Interviewer: How does a binder cover a patch of aromatic and aliphatic side chains while accommodating the polar and charged groups around it? That is the problem on DmsD, the Tat proofreading chaperone from Hafnia.

The target is: MNGYSLISAATPCEQQTVATALSRSLAAGEWEETLRDFTERYPYQDVLAWIVNFPLDETPESQRCLNDMRRWIAKPDEDLRRQIFTQAQTIGFSHVVGALGLSLFWSQGSMTAAELEPVYPQPHLSGLMLLCALKLLCSELAADDTLPQGAHRLLSHWFGQQSQSQQGSMSWDNLPLA

The starting 68-residue minibinder is: MSKLEEELIKEVNRLIEENSDNPRVRKALALLRIHLRGIGNIFEFLDDEEEVEEAMIYMFKKLKRYAK

A model of the two together, with the target as the first chain:
């Protein structure tokens, strides 16, 4: 009786299968389900690392928070995690960067002050808040177009596509093979 | 926001006033309030209201313990 492999990295064939499934969901107009499936199929840490480097809000407050998030991802530090939480609260949790900061804070470590007994969030909260941040960004990227097109633009950055397809297809035919 | 979030925030605010002379309890309750508001923002973006409400109740129960 064996559990599944603990190796989480997808093979190139498995990545193509996921990309095809997500592309079909977007072609059907299911942008919200597509983003949820995306966050559930890929490792949280990989998605977080990718999105904090996405072209996001240029305000000084947001850029300071994003820089601290990048530093934390490179070398986790408890004081930095708590600083990111304070920044995210000030920015606001309904803002993309604020939502990302809260997601990061919930992803590891206690919610309480250092002198209090630790209290850990439910394991799924960080992923749900990351999904909220992606939905907010999707709306921004859609602009005057449809939300499925916004989601396609967002996920094209993840899959390595350079722009929306001009052929009317929402596929990622040129996926990078690792 | 949700009716549950409003009720829980109201209760936290009342507990903060009842414990205004206890810095440890005030700090825990202030953190609870912030986290409840953070979870509450998830409602605006997700279809699964029950999951979010369960998360709020869980958070409230865990952090309220410091209010005693």
């Amino acid at each position: 009786m064996n559990g599944y492999s603990l190796i989480s990295a997808a093979t190139p064939c498995e990545q193509q299968t996921v990309a095809t499934a997500l592309s079909r969901s977007l072609a059907a107009g299911e942008w919200e389900e597509t983003l949820r499936d995306f966050t559930e199929r890929y490792p949280y840490q990989d998605v977080l690392a990718w999105i904090v480097n996405f072209p996001l809000d240029e305000t000084p407050e947001s850029q300071r928070c994003l820089n601290d998030m990048r530093r934390w991802i490179a070398k986790p530090d408890e004081d930095l995690r708590r600083q990111i939480f304070t920044q995210a609260q000030t920015i606001g949790f309904s803002h993309v960067v604020g939502a990302l900061g809260l997601s990061l804070f919930w992803s590891q470590g206690s919610m309480t002050a250092a002198e209090l007994e630790p209290v850990y969030p439910q394991p799924h909260l960080s992923g749900l808040m990351l999904l909220c941040a992606l939905k907010l960004l999707c709306s921004e990227l859609a602009a005057d177009d449809t939300l499925p097109q916004g989601a396609h633009r967002l996920l094209s950055h993840w899959f390595g596509q350079q722009s929306q397809s001009q052929q009317g297809s929402m596929s990622w035919d040129n996926l990078p093979l690792a | 926001m949700s009716k549950l979030e409003e009720e829980l925030i109201k209760e936290v605010n009342r507990l903060i006033e009842e414990n205004s002379d206890n810095p440890r309890v005030r700090k825990a309750l202030a953190l609870l309030r912030i986290h409840l508001r953070g979870i509450g923002n998830i409602f605006e973006f997700l279809d699964d209201e029950e999951e979010v409400e369960e998360a709020m109740i869980y958070m409230f129960k865990k952090l309220k313990r410091y209010a005693k």

Designer: Its second and third helices, with the loop between them, face the site. Every structure and outcome here is computed rather than measured. Each design is built on the best so far, the incumbent, and replaces it only if predicted to be better.

Interviewer: Is the binder with Lys27Ile and Ile34Leu going to bind worse?

Designer: Yes, far worse, by prediction. In helix 2, Lys27 forms a salt bridge with target Glu115, and Ile34 rests against target Phe85, Gln89 and Phe93. The variant cannot be placed reliably, so neither substitution can be singled out.

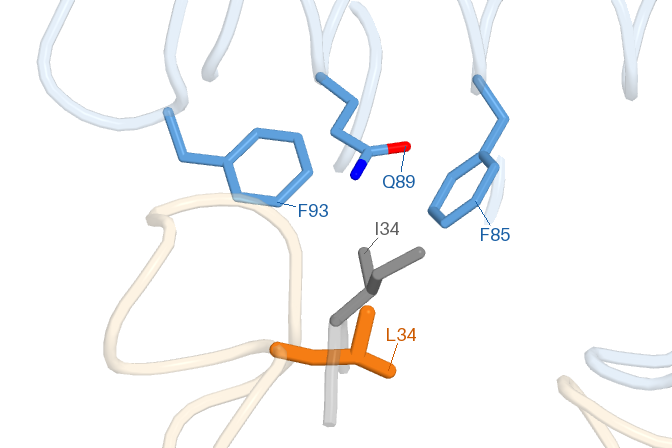
Ile34Leu overlaid on the earlier pose, with the old side chain gray, the new one orange, and target Phe85, Gln89 and Phe93 blue. Dashes in these pictures mark polar contacts in a single prediction; the text goes by what most predictions agree on, which may be fewer bonds.

Interviewer: Can Asn41Met with Ala55Gln out-bind the incumbent?

Designer: It is predicted to, and both carry forward. Position 41 trades a hydrogen bond to target Ser94 for packing, still touching Phe93. In helix 3, Gln55 hydrogen-bonds to target Gln122 and His124 and meets Leu125, where alanine hardly reaches the surface. Either longer side chain could supply the gain.

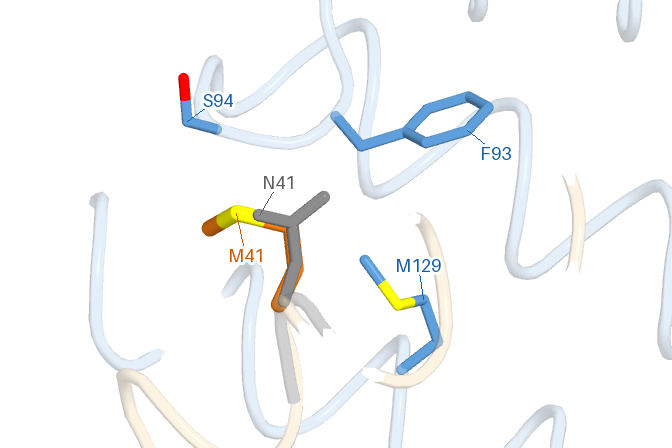
Asn41Met beside target Phe93, Ser94 and Met129.

Interviewer: Would ordering Tyr58Ser give me a better binder?

Designer: No, an equivalent one is expected, so Tyr58 stays. Serine gives up the ring's contact with target Pro121 and its hydrogen bond to the Tyr120 backbone. Binder Lys62 picks up a bond to that backbone, which may compensate.

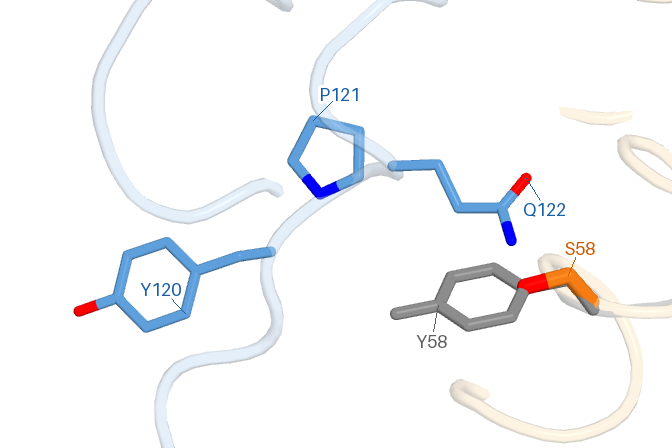
Tyr58Ser beside target Tyr120, Pro121 and Gln122.

Interviewer: Does Leu46Phe with Lys62Phe weaken or strengthen the association?

Designer: It weakens the modelled association. In the loop, Phe46 keeps leucine's contacts with target Leu128, Leu131 and Lys135 and adds Arg36 and Cys132. Phe62 meets target Val119 as lysine does. But binder Glu51 and Tyr58 lose packing, so the added bulk may disturb the fit nearby.

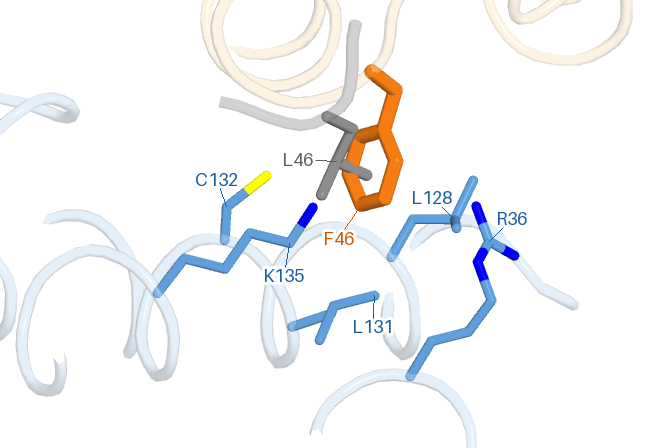
Leu46Phe among target Arg36, Leu128, Leu131, Cys132 and Lys135.

Interviewer: Say whether Arg24Glu with Gln55Ile hurts or helps.

Designer: It hurts predicted binding. Arg24 lies against target Leu116, whereas glutamate puts a negative charge near target Glu115. Ile55 still touches target Gln122 and His124 but cannot make glutamine's hydrogen bonds. Repulsion, lost bonds or both could be responsible.

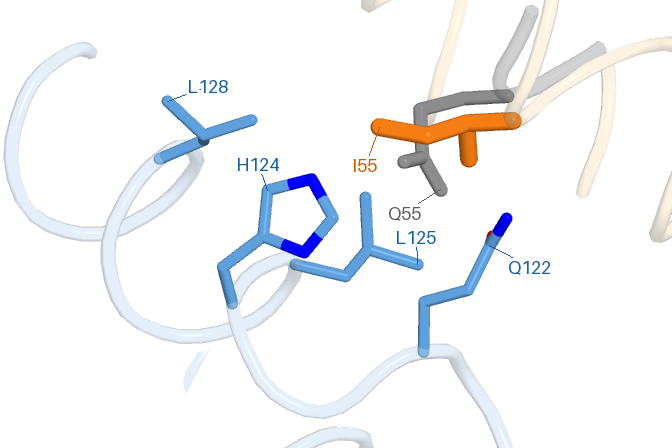
Gln55Ile beside target Gln122, His124, Leu125 and Leu128.

Interviewer: Is Asp48Glu harmful or helpful?

Designer: Harmful, the prediction suggests. The loop aspartate only grazes target Arg36, while the longer glutamate forms a salt bridge with it and reaches Leu128. However, binder Glu51 loses target Leu128, and binder Lys27 loses target Ala113. The new bridge may not repay that rearrangement.

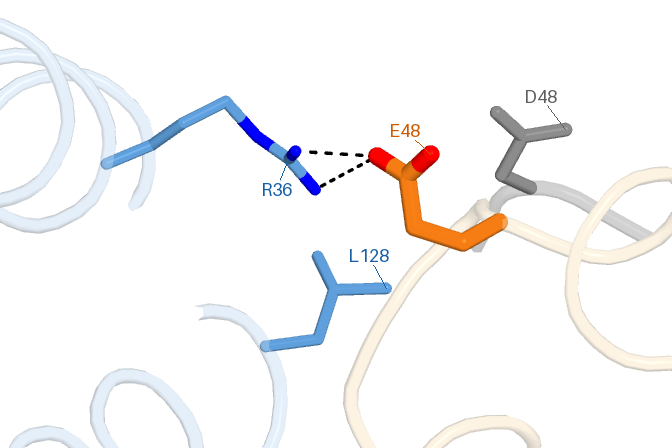
Asp48Glu near target Arg36 and Leu128, with the old binder overlaid on the new pose.

Interviewer: Is the His35Arg variant going to bind worse?

Designer: Yes, it is computed to be far worse. His35, in helix 2, nestles among target Phe85, Phe105, Trp106 and Met111, hydrogen-bonding to Trp106 and the Met111 backbone. With arginine, no dependable complex emerges. A long, charged side chain probably cannot replace a compact ring in this largely nonpolar pocket.

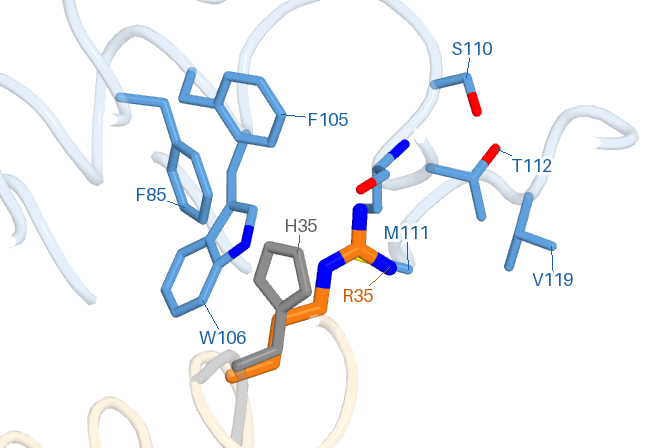
His35Arg overlaid on the earlier pose, near target Phe85, Phe105, Trp106 and Met111.

Interviewer: Can His35Tyr with Tyr58Asn out-bind the incumbent?

Designer: No, it falls far short in the prediction. Tyr35 touches target Trp106, Met111 and Leu125, but loses Phe85, Phe105 and histidine's hydrogen bonds. Asn58 makes no lasting contact. Since serine is tolerated at 58, position 35 is the likelier cause.

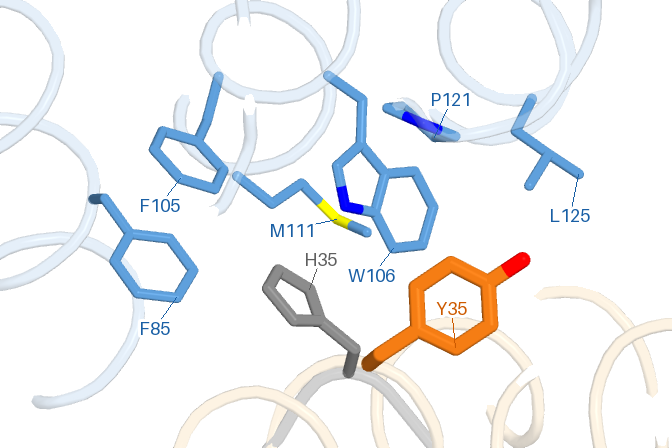
His35Tyr among target Phe85, Phe105, Trp106, Met111 and Leu125.

Interviewer: Would ordering Gly38Ala give me a better binder?

Designer: No, the modelled binding is equivalent, and glycine stays. The added methyl in helix 2 turns glancing contact with target Phe93 and Trp106 into packing. Binder Ile34 meanwhile loses target Phe85, perhaps cancelling the benefit.

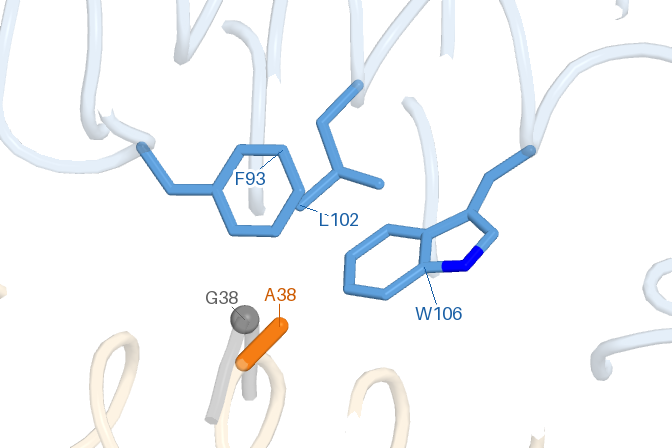
Gly38Ala beside target Phe93, Leu102 and Trp106.

Interviewer: Does His35Asp with Gly38Trp weaken or strengthen the association?

Designer: It greatly weakens the predicted association, leaving no trustworthy bound structure. Aspartate would bring a charge into histidine's aromatic pocket, and tryptophan could crowd target Phe93 and Trp106, which glycine only brushes. Their effects cannot be separated.

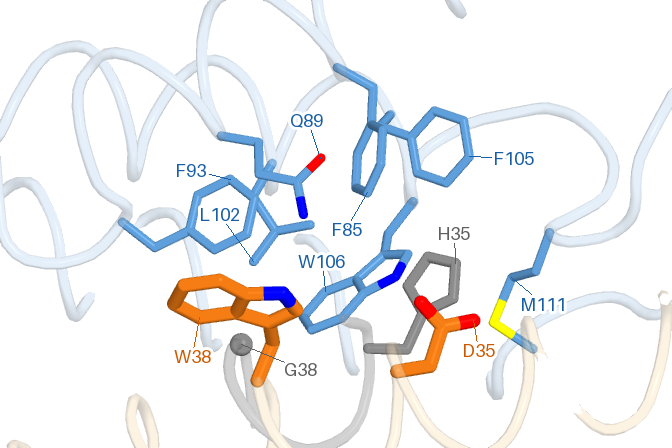
His35Asp and Gly38Trp near target Phe85, Phe93, Leu102, Phe105, Trp106 and Met111.

Interviewer: Say whether Leu46Phe with Leu63Asp hurts or helps.

Designer: It hurts badly, as modelled. Phe46 again reaches target Arg36 and Cys132, while Asp63 abandons leucine's contact with target Val119. Binder Gln55 and Tyr58 also lose hydrogen bonds. Charging a hydrophobic position in helix 3 plausibly adds to any cost of the phenylalanine.

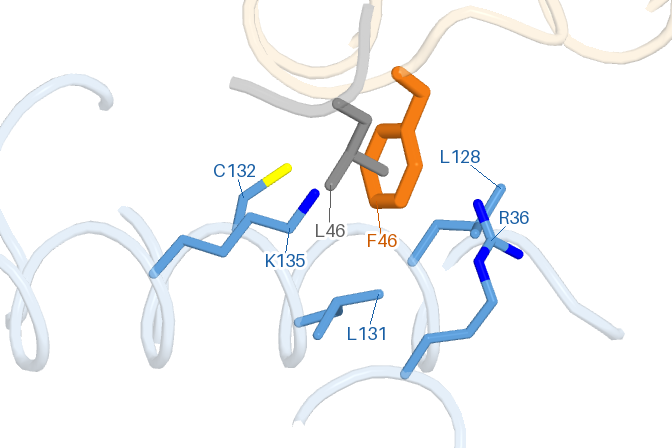
Leu46Phe beside target Arg36, Leu128, Leu131, Cys132 and Lys135.

Interviewer: Is Leu31Lys with Gln55Ala harmful or helpful?

Designer: Harmful, going by the prediction. Leu31 lies against target Thr112 and Ala113, whereas lysine merely skims Phe85 and Met111. Returning to Ala55 removes the hydrogen bonds to target Gln122 and His124. Both positions lose contact, so either may matter.

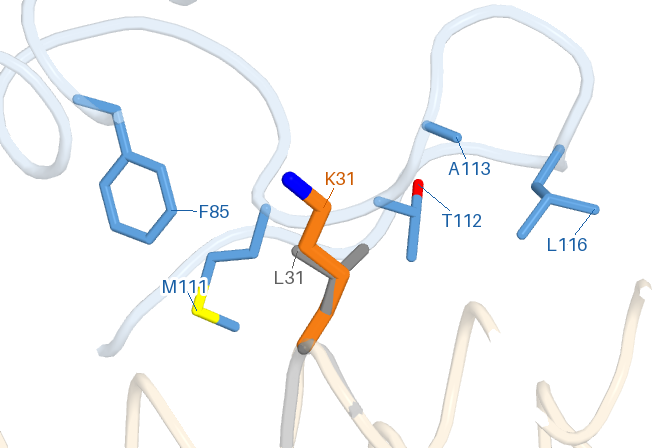
Leu31Lys near target Phe85, Met111, Thr112, Ala113 and Leu116.

Interviewer: Is Lys27Gln with Leu31Glu going to bind worse?

Designer: No, better by prediction, and this becomes the incumbent. Gln27 gives up the salt bridge to target Glu115. Glu31 leaves target Thr112 and Ala113 to form a salt bridge with Arg82 and lean against Phe85. That pairing may outweigh the losses, and would fit lysine faring poorly here, though neither design isolates position 31.

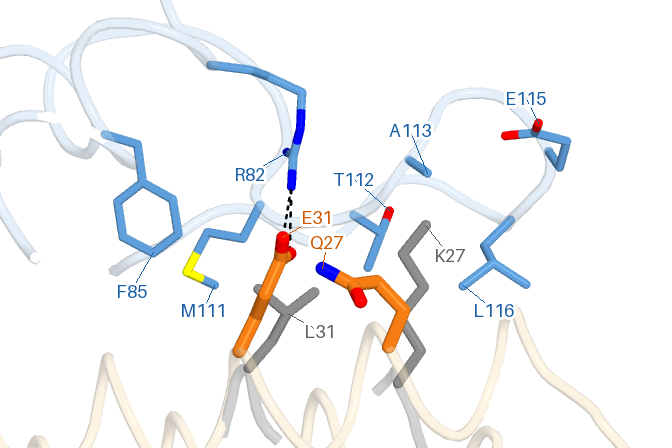
Leu31Glu and Lys27Gln near target Arg82, Phe85, Thr112, Ala113 and Glu115.

Interviewer: Can Phe45Gln with Met59Thr out-bind the incumbent?

Designer: No, its computed binding falls short. Gln45 retains phenylalanine's contacts with target Cys132 and Leu136 and the backbone hydrogen bond to Lys135, and Thr59 still meets target Met111. Smaller, more polar side chains may cover these surfaces less well. Binder Gln55 also loses its bond to target His124.

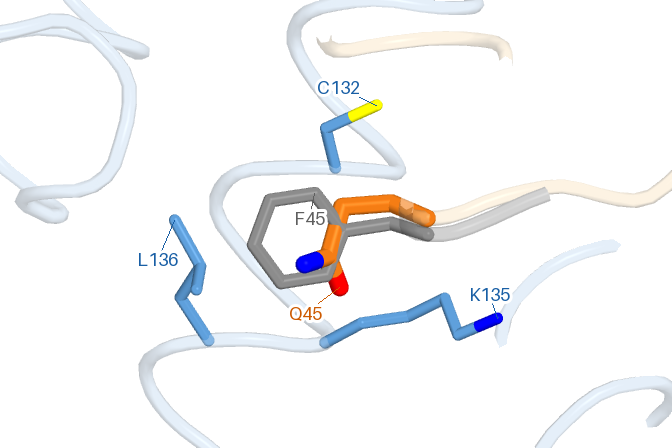
Phe45Gln beside target Cys132, Lys135 and Leu136.

Interviewer: Would ordering Arg24Trp with His35Val give me a better binder?

Designer: No, a far worse one is expected, with no reliable placement on the target. Arg24 only grazes target Glu115 and Leu116 in this incumbent, while His35 occupies the pocket and bonds to target Trp106. Valine cannot make that bond, so I suspect it more, although tryptophan may contribute.

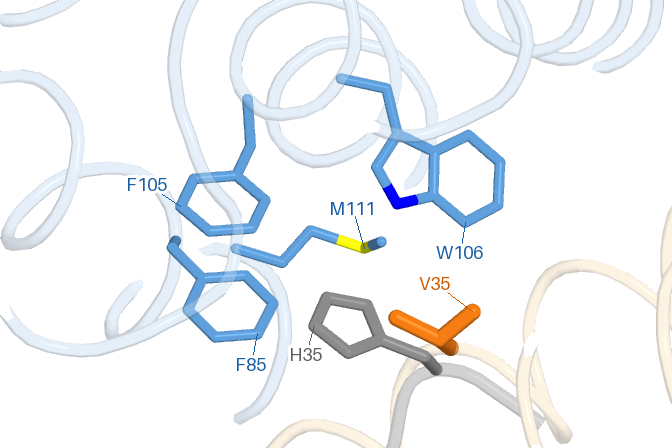
His35Val among target Phe85, Phe105, Trp106 and Met111.

Interviewer: Does Ile42Met weaken or strengthen the association?

Designer: It strengthens the predicted association and is kept. Methionine preserves isoleucine's contacts with target Leu128, Met129 and Cys132 and extends from helix 2 to Trp106 and Leu125. Its longer, unbranched chain seems to fill this hydrophobic stretch more completely. Here the gain belongs to a single substitution.

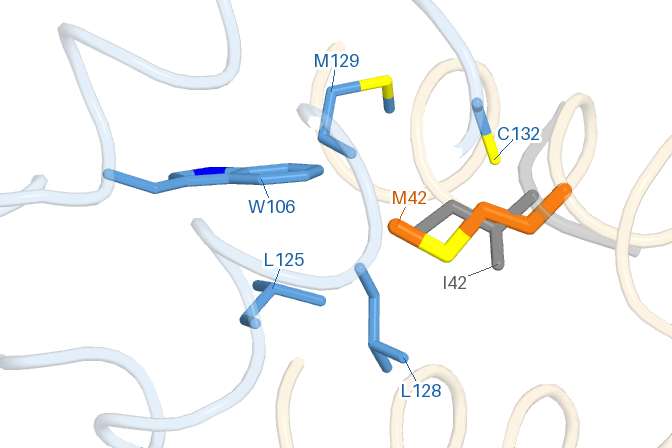
Ile42Met among target Trp106, Leu125, Leu128, Met129 and Cys132.

Interviewer: Say whether Arg37Gly hurts or helps.

Designer: Neither, as modelled, so Arg37 stays. Both residues make only faint contact with target Phe93, suggesting that this helix 2 side chain contributes little to the interface.

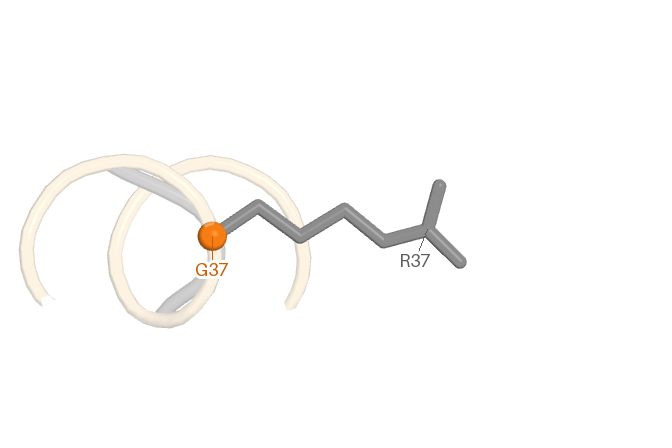
Arg37Gly, with no target residue close enough to be drawn.

Interviewer: Is Phe43Tyr with Phe45Met harmful or helpful?

Designer: Neither, the prediction suggests, and the incumbent stands. Neither ring at 43 engages the target steadily. Met45 reproduces phenylalanine's contacts with target Cys132, Lys135 and Leu136, so hydrophobic bulk may matter more there than aromaticity.

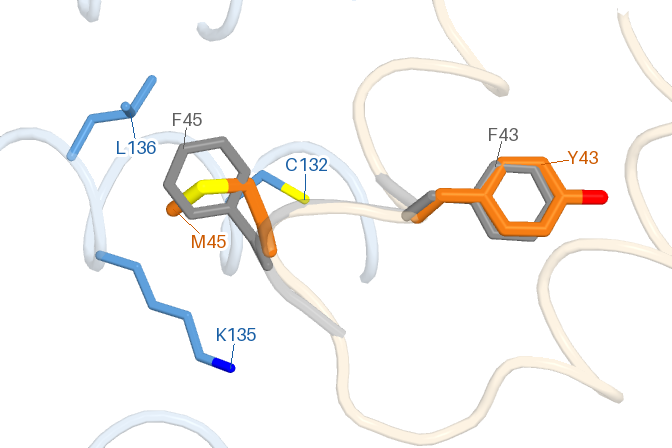
Phe45Met and Phe43Tyr, shown with target Cys132, Lys135 and Leu136.

Interviewer: Which design is best overall?

Designer: The one carrying Lys27Gln, Leu31Glu, Asn41Met, Ile42Met and Ala55Gln. It is predicted to bind far better than the start, with a confidently modelled interface.

Its sequence is: MSKLEEELIKEVNRLIEENSDNPRVRQALAELRIHLRGIGMMFEFLDDEEEVEEQMIYMFKKLKRYAK

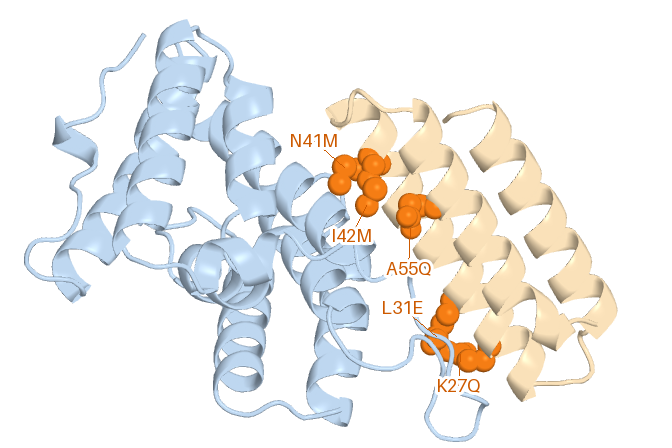
The final complex, with the target pale blue, the binder pale orange and side chains that differ from the start as orange spheres.

Interviewer: What does this target want from a binder?

Designer: The predictions favor histidine at binder position 35, hydrogen-bonded to target Trp106 in the aromatic pocket. Every design replacing it fares far worse, though only arginine is tried alone. Around it they favor hydrophobic coverage from binder Ile34, Ile39, Met41 and especially Met42, continuing through phenylalanine or methionine at 45 to Leu46. From helix 3, Met59, Leu63 and Tyr66 cover the target loop around Met111 and Val119.

At the edges, the favored designs offer Glu31 to target Arg82 and Gln55 to target Gln122, although each arrives with another substitution. Binder positions 37 and 58 tolerate smaller residues, and 38 accepts glycine or alanine. The predictions argue against charge in the pocket and, less certainly, against polar residues at 45, 59 or 63, extra bulk at 38 or 46, and an acid facing target Glu115. A new contact appears worthwhile only when it outweighs what it displaces.